# Exploring an antibody interface with ribosomal protein uS15

The surface this antibody covered was mostly helical: a stretch near the target's N-terminus, part of the following helix and a region near the C-terminus, along with adjoining loops. Hydrophobic side chains lay there among glutamates, lysines and arginines. The target was small ribosomal subunit protein uS15 from Histophilus somni, and the binder was an Fv, made of VH and VL domains.

Target sequence: MSLSTEKKAAIVAEFGRDAKDTGSSEVQIALLTAQINHLQAHFSTHKKDHHGRRGLLRMVSRRRKLLDYLKRTDLAKYSEIIARLGLRR

Starting design: VH: EVQLVQSGAEVKKPGSSVKVSCKASGYTSSAKMYSWVRQAPGQGLEWMGEILPFFGKIYYAQKFQGRVTITADESTSTAYMELSSLRSEDTAVYYCARSKSFYHPLVYWGQGTLVTVSS VL: NFMLTQPHSVSESPGKTVTISCTRSSGNIKDGGVQWYQQRPGSAPTTVIYRNSERPSGVPDRFSGSIDSSSNSASLTISGLKTEDEADYYCQSHDDRSRPFVFGGGTKLTVL

Structure prediction before any mutation:
């Protein structure tokens, strides 16, 4: 299951430089975080969806890579996104 | 433009609870967070906690852990802060604050709610 | 956890420049964004600087912010002081481990 268009637009508006900024690291991290949270709720009630679990693990790995990139390139922004979204360092 | 309107002043007795509301109006997004900050008379600003309703995240300052409960109702764009077991030192102005975006934390501030705790 | 230490008060004459310091007790000042808030008597705070040096729309460019890693501090500088700048000023930063916003103790600016 994926996020609605309305929810994705809210995240882009909140985390992007403008409403069309879909590509920045902070927007992608926020979108992945919302998608991961949504899917974790799904898998607590559909425990045998093994293909969906592999997709979830890929999203977690991609978010880690984006966080590592942001930490190298903009430490203040990394610290803020970690704090804002409740993510581990 | 976002406006934050808080509930009115309250007078409370020690040991009771208070629940302050903060309604956001104007342009707003469900991905925004609400922060709660208080200021005792003649004192500085003190962060109490925050809620990020879209992501289901709630954070409390350690000083208030166990006494403060922060909630939000996304359908009404309203956040709530409840402080229990009130003492005289909890007399303060309580502010809600909200970011304009990730880039502008705590840009919008409510008008403040005076809570007076006296016997 | 860390503390942000500000001078209790500063004063300066109209037209002059004042700098308000904000020193972080542990960790590195550059590890979090530093915000500055202005609070006039009887009013809610307003943001004058965010992310170390950025001004919100409507804040005059005579307000500037900076950080200095060598002294582990942030600074709010107000040039061309006006009597309306008389207020309390608070710095604020955060700690991603504990997620509290940490406020400095505040600085009362008097314009004489």
């Amino acid at each position: 299951m994926s996020l609605s268009t309305e929810k994705k637009a809210a995240i882009v508006a909140e985390f992007g430089r403008d409403a069309k900024d879909t590509g920045s690291s902070e927007v992608q991290i926020a979108l992945l975080t919302a998608q991961i949270n949504h899917l974790q709720a799904h898998f607590s009630t559909h425990k045998k969806d093994h293909h969906g679990r592999r997709g979830l693990l890929r999203m977690v790995s991609r978010r880690r890579k984006l966080l590592d990139y942001l930490k190298r390139t903009d430490l203040a922004k990394y610290s803020e996104i970690i704090a804002r979204l409740g993510l581990r360092r | 433009e976002v406006q934050l309107v808080q509930s009115g002043a309250e007078v409370k007795k020690p040991g009771s609870s208070v629940k302050v509301s903060c309604k956001a109006s104007g342009y707003t997004s469900s991905a925004k967070m609400y922060s709660w900050v208080r200021q005792a008379p003649g004192q500085g600003l003190e962060w109490m906690g925050e809620i990020l309703p879209f992501f289901g995240k709630i954070y409390y300052a350690q000083k208030f852990q166990g006494r403060v409960t922060i909630t939000a109702d996304e359908s009404t764009s309203t956040a709530y802060m409840e402080l229990s077991s009130l003492r005289s030192e909890d007399t303060a102005v309580y502010y809600c604050a909200r970011s304009k975006s990730f880039y502008h934390p705590l840009v919008y501030w409510g008008q403040g709610t005076l809570v007076t705790v006296s016997s | 956890n860390f503390m942000l230490t500000q001078p209790h008060s500063v004063s300066e004459s109209p037209g002059k420049t004042v700098t308000i310091s904000c020193t972080r007790s542990s960790g590195n000042i550059k590890d979090g964004g530093v915000q500055w808030y202005q609070q006039r008597p009887g009013s809610a705070p307003t943001t004058v600087i965010y992310r170390n040096s950025e001004r919100p729309s409507g804040v005059p460019d005579r307000f500037s912010g900076s950080i200095d890693s060598s002294s582990n501090s942030a600074s709010l500088t107000i040039s061309g002081l006006k009597t309306e700048d008389e207020a309390d000023y608070y710095c604020q930063s955060h700690d991603d481990r504990s997620r509290p916003f940490v406020f400095g103790g505040g600085t009362k600016l008097t314009v004489l």

Every structure here, and every verdict on whether binding rose, fell or held steady, was computed rather than measured. A script chose each round's substitutions and applied them to the baseline, the best design so far. Numbering is sequential along each chain and follows no antibody scheme. Binder residues carry a VH or VL label, and unlabelled residues belong to the target.

## Round 1: VH Phe55Trp + VH Tyr59Thr + VL Arg97Glu

In CDR-H2, VH Phe55 rested on a largely hydrophobic patch of Ile11, Phe15, Thr33, Ala34 and Leu85, while VH Tyr59 hydrogen-bonded to the Gly86 backbone. VL Arg97, in CDR-L3, had no consistent partner.

Predicted binding was essentially unchanged, and the baseline stayed. The tryptophan covered the same patch and reached Ala30, the threonine lost contact, and the glutamate only grazed Arg89. A gain and a loss may have cancelled.

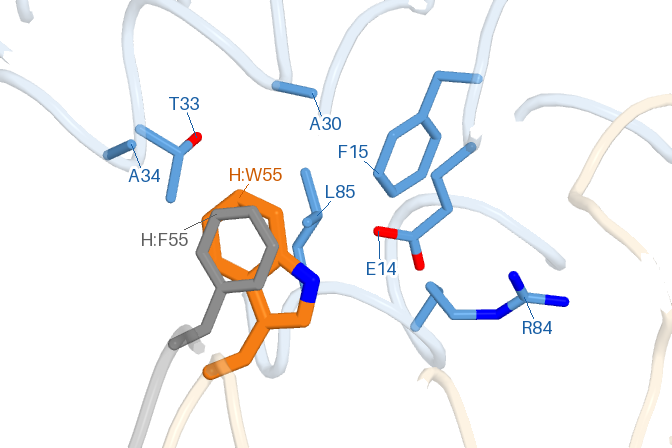
VH Phe55Trp beside Phe15, Ala30, Thr33, Ala34 and Leu85, with the old side chain gray, the new one orange and target residues blue. The close-ups each come from a single predicted structure, whose polar contacts are dashed; the text counts only contacts that most of the models share.

## Round 2: VL His94Phe + VL Asp96Ser + VL Arg99Val

Within CDR-L3, VL His94 lay against Ser79 and Glu80, VL Asp96 touched Ile82 and formed a salt bridge with Arg89, and VL Arg99 brushed Ala83.

The predicted effect was neutral, so nothing was kept. The phenylalanine retained Glu80, and the valine skimmed Arg88. The serine gave up the salt bridge but hydrogen-bonded to Arg88 through its own backbone, perhaps compensating.

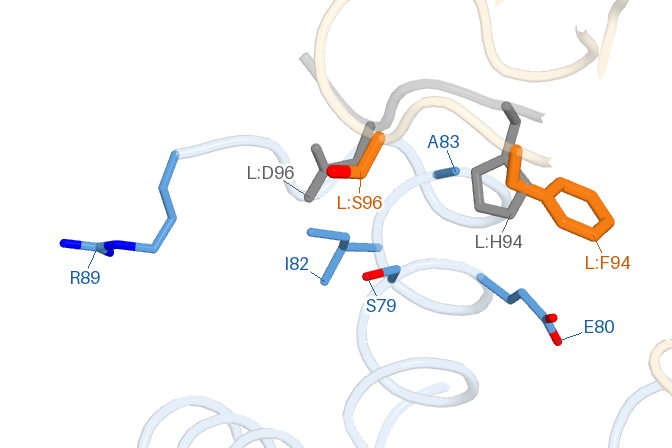
VL Asp96Ser and VL His94Phe near Ser79, Glu80, Ile82 and Arg89.

## Round 3: VH Met33Val + VH Phe102Leu + VL Asp96Asn

VH Phe102, in CDR-H3, nestled among Phe15, Glu26, Lys77, Glu80 and Ile81, its backbone hydrogen-bonded to Glu14. VH Met33, in CDR-H1, leaned on Arg84, and VL Asp96 paired with Arg89.

Affinity was expected to stay about level, and the baseline held. The binder shifted, with the valine and asparagine left at the fringe. The leucine kept the backbone-to-backbone bond with Glu14 and met Phe15, Glu80, Ile81 and Arg84, suggesting that this pocket could accept another nonpolar side chain.

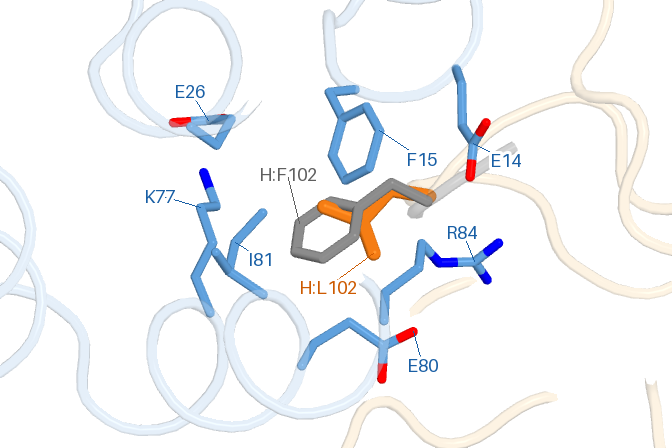
VH Phe102Leu among Glu14, Phe15, Glu80, Ile81 and Arg84.

## Round 4: VH Phe102Tyr + VL Arg97Gln + VL Arg99Leu

This round added a hydroxyl to the VH Phe102 ring beside Phe15 and Ile81. It also replaced the unengaged VL Arg97 and VL Arg99, which just reached Ala83.

The combination was predicted to destabilize the complex severely and was dropped. No reliable binding arrangement emerged, so contacts could not explain the loss. Burying a hydroxyl can be costly, but that was only one possibility.

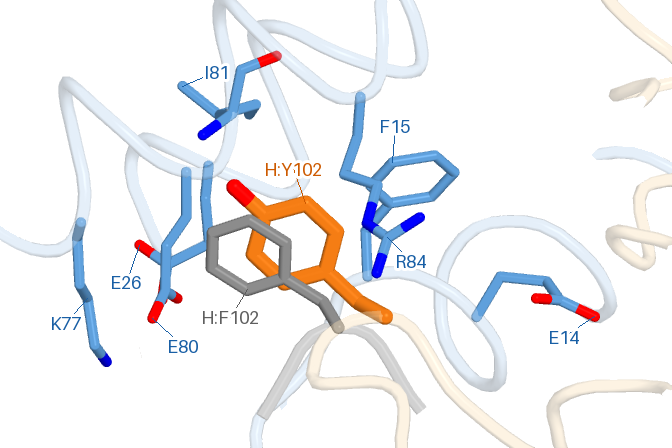
VH Phe102Tyr with Phe15, Glu26, Lys77, Glu80 and Ile81.

## Round 5: VH Phe55Tyr + VH Phe102Lys + VH Tyr103Trp

VH Phe55 sat on the patch around Ala34, and VH Phe102 in the pocket by Ile81. Next door, VH Tyr103 lay over Gly16 and Arg17 and hydrogen-bonded to Glu26.

The predicted effect was negative, leaving the baseline in place. The binder could not be positioned with confidence. Putting a charged lysine against Phe15 and Ile81 was a plausible liability, though it was not tested alone.

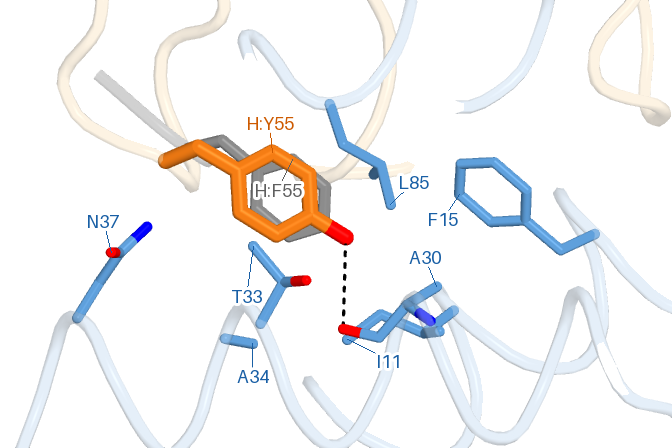
VH Phe55Tyr near Ile11, Phe15, Thr33, Ala34, Asn37 and Leu85.

## Round 6: VH Ser101Arg + VL Gly33Tyr + VL His94Phe

VH Ser101, in CDR-H3, made only glancing contact with Ala13, Glu14 and Arg84, as did VL Gly33, in CDR-L1, with Ala76. VL His94 rested on Ser79 and Glu80.

Together these substitutions were expected to enhance affinity, and they entered the baseline. The arginine hydrogen-bonded to the backbones of Ala13 and Gly16. The tyrosine covered Ala76 and Lys77 and hydrogen-bonded to Asp74, while the phenylalanine met Glu80 and Arg84. Elsewhere, VH Glu50 gained a salt bridge with Arg84. Larger side chains probably helped by reaching surface that serine and glycine had left unused.

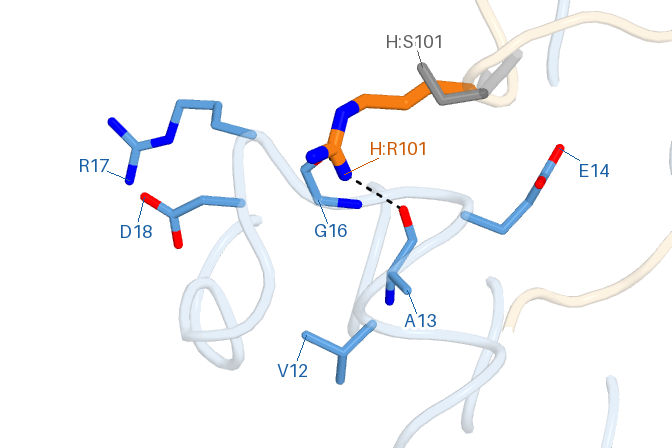
VH Ser101Arg alongside Ala13, Glu14, Gly16 and Arg17.

## Round 7: VH Tyr103Phe + VL Arg97Ile + VL Pro100Ala

In the new baseline, VH Tyr103 leaned on Lys77. In CDR-L3, VL Arg97 sat near the likewise positive Arg89, and VL Pro100 touched Arg84.

This set was predicted to stabilize the complex and was carried forward. The phenylalanine settled against Glu26, Lys77, Glu80 and Ile81, while neither new VL residue held a lasting contact. Better ring packing and relief of charge repulsion could both have contributed.

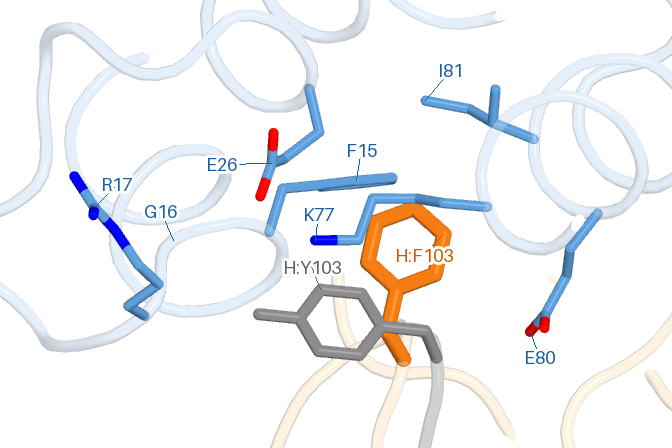
VH Tyr103Phe among Glu26, Lys77, Glu80 and Ile81.

## Round 8: VH Met33Ser + VH Phe54Val + VH Phe102Arg

VH Met33 now touched Glu14, and VH Phe54, in CDR-H2, covered Lys7 and Ile11. VH Phe102 was surrounded by Glu14, Phe15, Ile81, Arg84 and Leu85.

Computed binding hardly moved, and the baseline remained. The serine hydrogen-bonded to Glu14, and the valine contacted Lys7, Ala10, Ile11 and Glu14. The arginine formed salt bridges with Glu14 and Glu80 but approached Arg84. New polar bonds may have balanced that repulsion and the reduced hydrophobic contact.

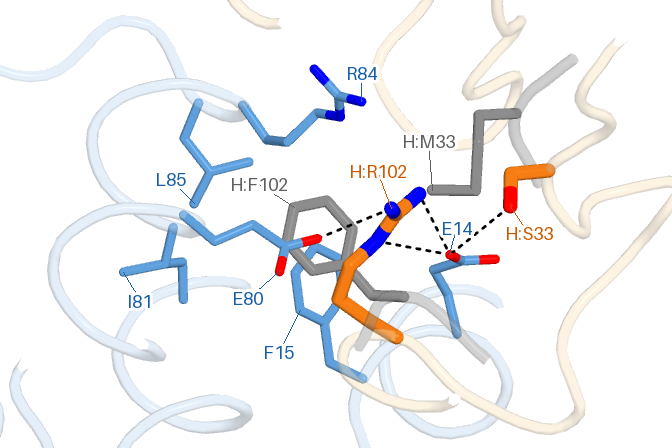
VH Phe102Arg and VH Met33Ser near Glu14, Phe15, Glu80 and Arg84.

## Round 9: VH Lys32His + VH Met33Lys + VH Phe55Thr

In CDR-H1, VH Lys32 had no stable partner, and VH Met33 lay against Glu14. VH Phe55 covered Phe15, Thr33, Ala34 and Leu85.

These substitutions were expected to reduce affinity and were discarded. Neither the histidine nor the threonine engaged the target, and the lysine only brushed Glu80. Uncovering the hydrophobic patch was a likely cost, since threonine has far less reach than an aromatic ring.

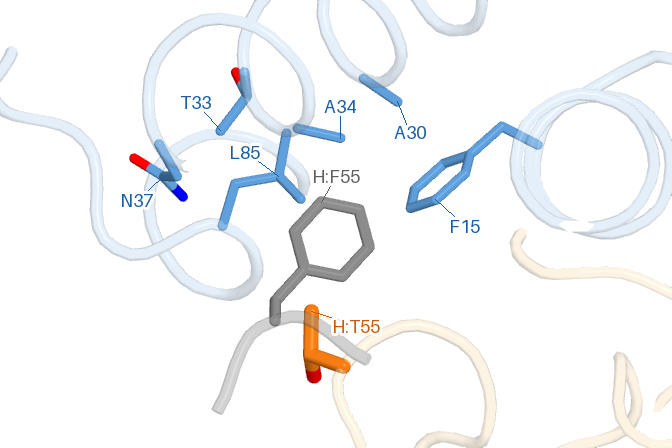
VH Phe55Thr with Phe15, Thr33, Ala34 and Leu85.

## Round 10: VH Lys32Phe + VH Phe54Val + VH Phe102Arg

Two substitutions from round 8 returned, replacing VH Phe54 over Lys7 and Ile11 and VH Phe102 by Phe15 and Ile81. This time the unengaged VH Lys32 changed with them.

The predicted effect was strongly negative, and the baseline stood. The arginine again bridged Glu14 and Glu80 near Arg84, the valine touched only Ile11, and the new phenylalanine grazed Glu14. The contrast with round 8 suggested that VH Phe32 was harmful, that VH Ser33 had offset a cost of the shared pair, or both.

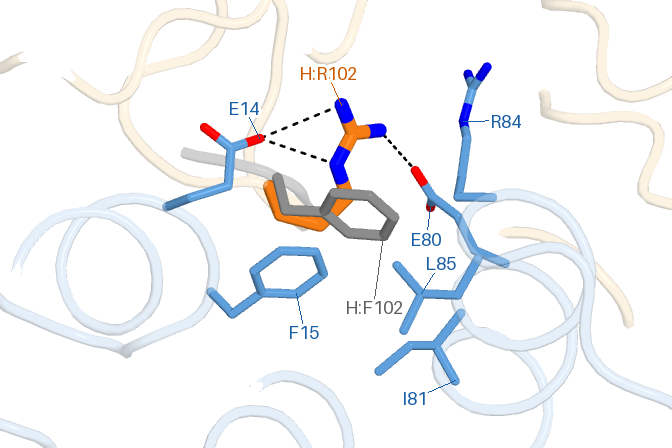
VH Phe102Arg among Glu14, Phe15, Glu80, Ile81 and Arg84.

## Round 11: VH Arg101Asn + VH Phe103Tyr + VL Arg51Glu

VH Arg101 hydrogen-bonded to the Ala13 backbone and lay along Arg17 and Asp18. VH Phe103 contacted Glu26, Lys77, Glu80 and Ile81. In CDR-L2, VL Arg51 sat close to the positive Lys77.

The trio was predicted to stabilize the complex slightly and joined the baseline. The glutamate formed salt bridges with Arg17 and Lys77. The asparagine touched Gly16 and bonded to the Arg17 backbone, while the restored tyrosine hydrogen-bonded to Glu26 and the Phe15 backbone. Turning repulsion into attraction plausibly helped, although its share could not be separated.

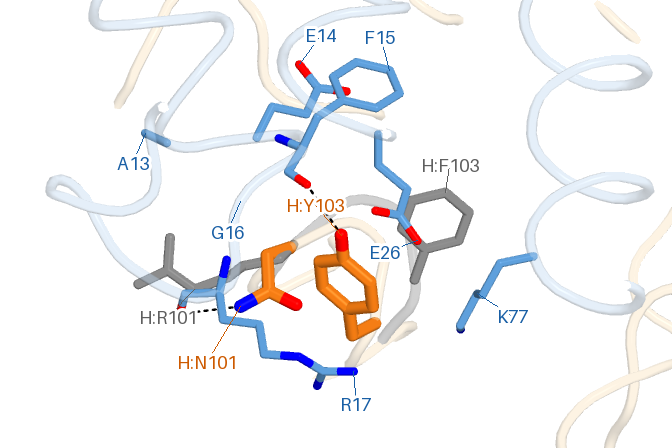
VH Phe103Tyr and VH Arg101Asn beside Phe15, Gly16, Arg17, Glu26 and Lys77.

## Round 12: VH Ala31Arg + VH Lys57Tyr + VL Tyr33Trp

VH Ala31, in CDR-H1, rested on Glu14, and VH Lys57, in CDR-H2, skimmed Arg84, Leu85 and Gly86. VL Tyr33 hydrogen-bonded to Asp74 while covering Ala76 and Lys77.

Reduced affinity was expected, so the baseline was retained. The arginine met Ala10, and the new tyrosine bonded to Asn37 and the Leu85 backbone. The tryptophan reached Glu80 but lost Asp74, and the salt bridge between VH Glu50 and Arg84 disappeared. Those losses may have outweighed the additions.

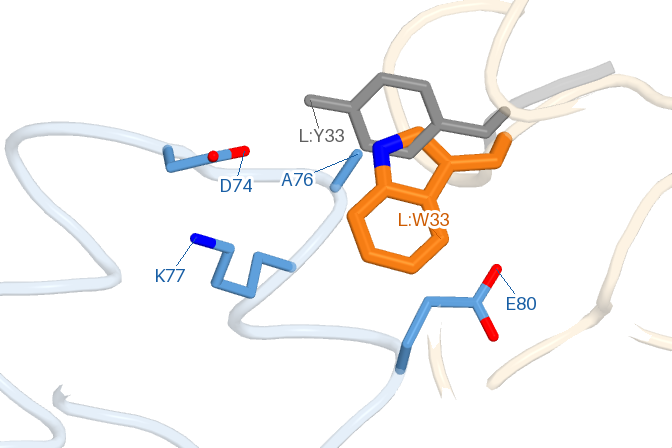
VL Tyr33Trp near Asp74, Ala76, Lys77 and Glu80.

## Round 13: VH Phe102Tyr + VL Asp96Leu + VL Arg99Phe

VH Phe102 sat among Phe15, Glu26, Lys77, Glu80, Ile81 and Arg84. VL Asp96 touched Ser79 and paired with Arg89, and VL Arg99 lay on Ala83.

A large destabilization was predicted, and nothing was kept. The tyrosine preserved the pocket contacts and added hydrogen bonds to the Lys77 and Ile81 backbones. The phenylalanine reached Arg88, but the leucine lost the salt bridge. The contacts did not readily explain so large a drop, though the echo of round 4 cast suspicion on the hydroxyl.

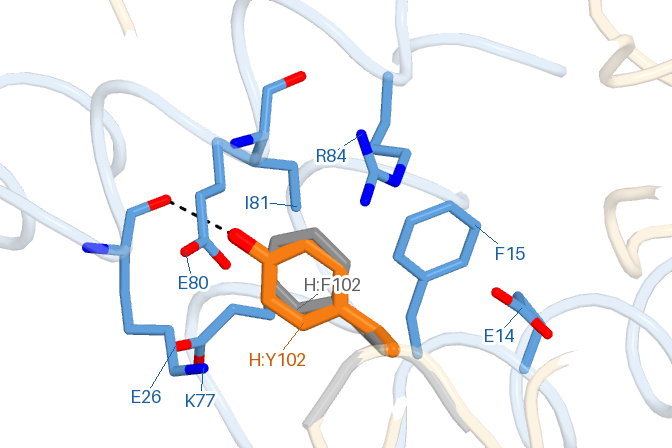
VH Phe102Tyr surrounded by Phe15, Glu26, Lys77, Ile81 and Arg84.

## Round 14: VH Ala31Gly + VH Asn101Arg + VL Asp96Ser

VH Ala31 contacted Glu14, VH Asn101 engaged Gly16 and Arg17, and VL Asp96 held its salt bridge with Arg89.

The predicted effect was negative, and the baseline carried on. The glycine lost contact, the serine offered Arg89 only a hydrogen bond, and VH Phe54 and VH Phe55 both left Ile11. These losses seemed likelier causes than the arginine, which bonded to the Ala13 and Arg17 backbones and had featured in round 6's gain.

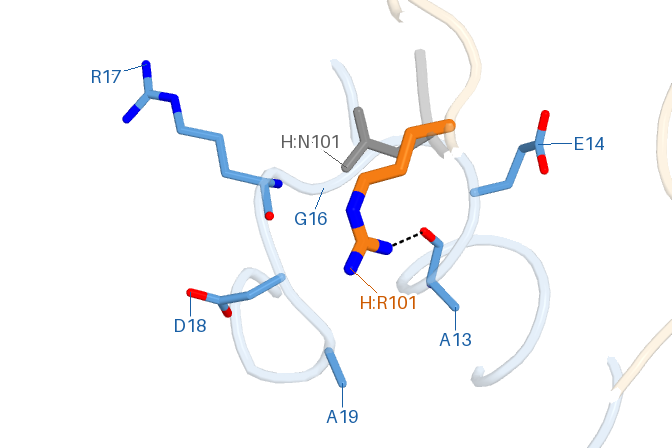
VH Asn101Arg alongside Ala13, Gly16, Arg17 and Asp18.

## Round 15: VH Asn101Tyr + VL Tyr33Asp + VL Phe94Tyr

VH Asn101 lay along Gly16 and Arg17, and VL Tyr33 spanned Asp74, Ala76 and Lys77. VL Phe94 pressed against Glu80, Ala83 and Arg84.

This combination was expected to reduce affinity sharply and was set aside. The modelled placement was too uncertain for contacts to be read. An aspartate near Asp74 might have introduced repulsion, but either new tyrosine could also have fitted poorly.

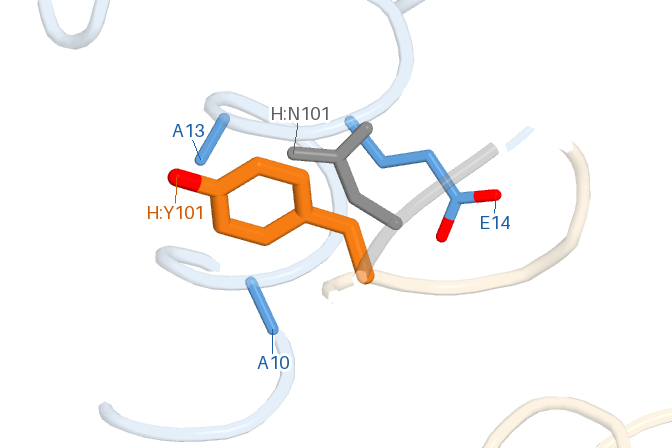
VH Asn101Tyr near Ala10, Ala13 and Glu14, with the previous binder overlaid on the new pose.

## The resulting design

The best design was the baseline set in round 11, whose predicted binding was far better than the starting design's. It carried VH Ser101Asn + VL Gly33Tyr + VL Arg51Glu + VL His94Phe + VL Arg97Ile + VL Pro100Ala, with VH position 103 back at tyrosine. Its interface was modelled with confidence.

Final design: VH: EVQLVQSGAEVKKPGSSVKVSCKASGYTSSAKMYSWVRQAPGQGLEWMGEILPFFGKIYYAQKFQGRVTITADESTSTAYMELSSLRSEDTAVYYCARSKNFYHPLVYWGQGTLVTVSS VL: NFMLTQPHSVSESPGKTVTISCTRSSGNIKDGYVQWYQQRPGSAPTTVIYENSERPSGVPDRFSGSIDSSSNSASLTISGLKTEDEADYYCQSFDDISRAFVFGGGTKLTVL

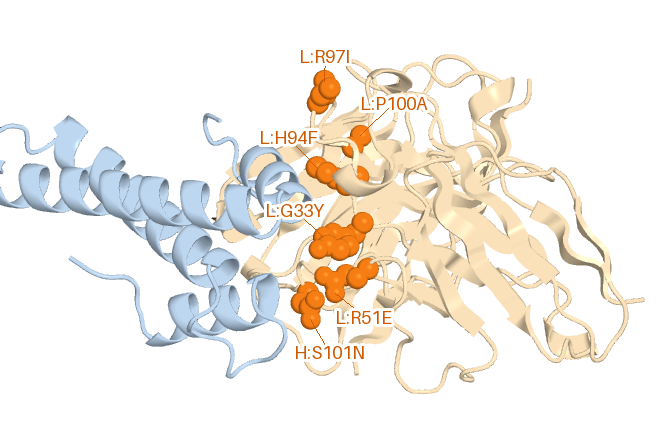
The whole final complex, with the target pale blue, the binder pale orange and side chains that differ from the start as orange spheres.

## What this target wants from a binder

Because substitutions always came in groups, preferences at single positions remained inferences. At the core, the predictions favored phenylalanines: VH Phe54 over Lys7 and Ile11, VH Phe55 on the patch around Ala34 and Leu85, and VH Phe102 by Phe15 and Ile81, its backbone bonded to Glu14. VH position 103 accepted tyrosine or phenylalanine, and VL Phe94 added packing against Glu80, Ala83 and Arg84.

Around that core, they favored matched polar partners. Asparagine or arginine at VH position 101 bonded to the target's backbone, and VL Tyr33 to Asp74. Acidic residues answered the target's positive charges: VH Glu50 for Arg84, VL Glu51 for Arg17 and Lys77, and VL Asp96 for Arg89.

The predictions argued against combinations with threonine at VH position 55, tyrosine or lysine at VH position 102, or a replacement for VL Tyr33, and arginine at VH position 102 depended on what accompanied it. Overall, they favored keeping the hydrophobic patches covered and facing the surrounding lysines and arginines with negative charge.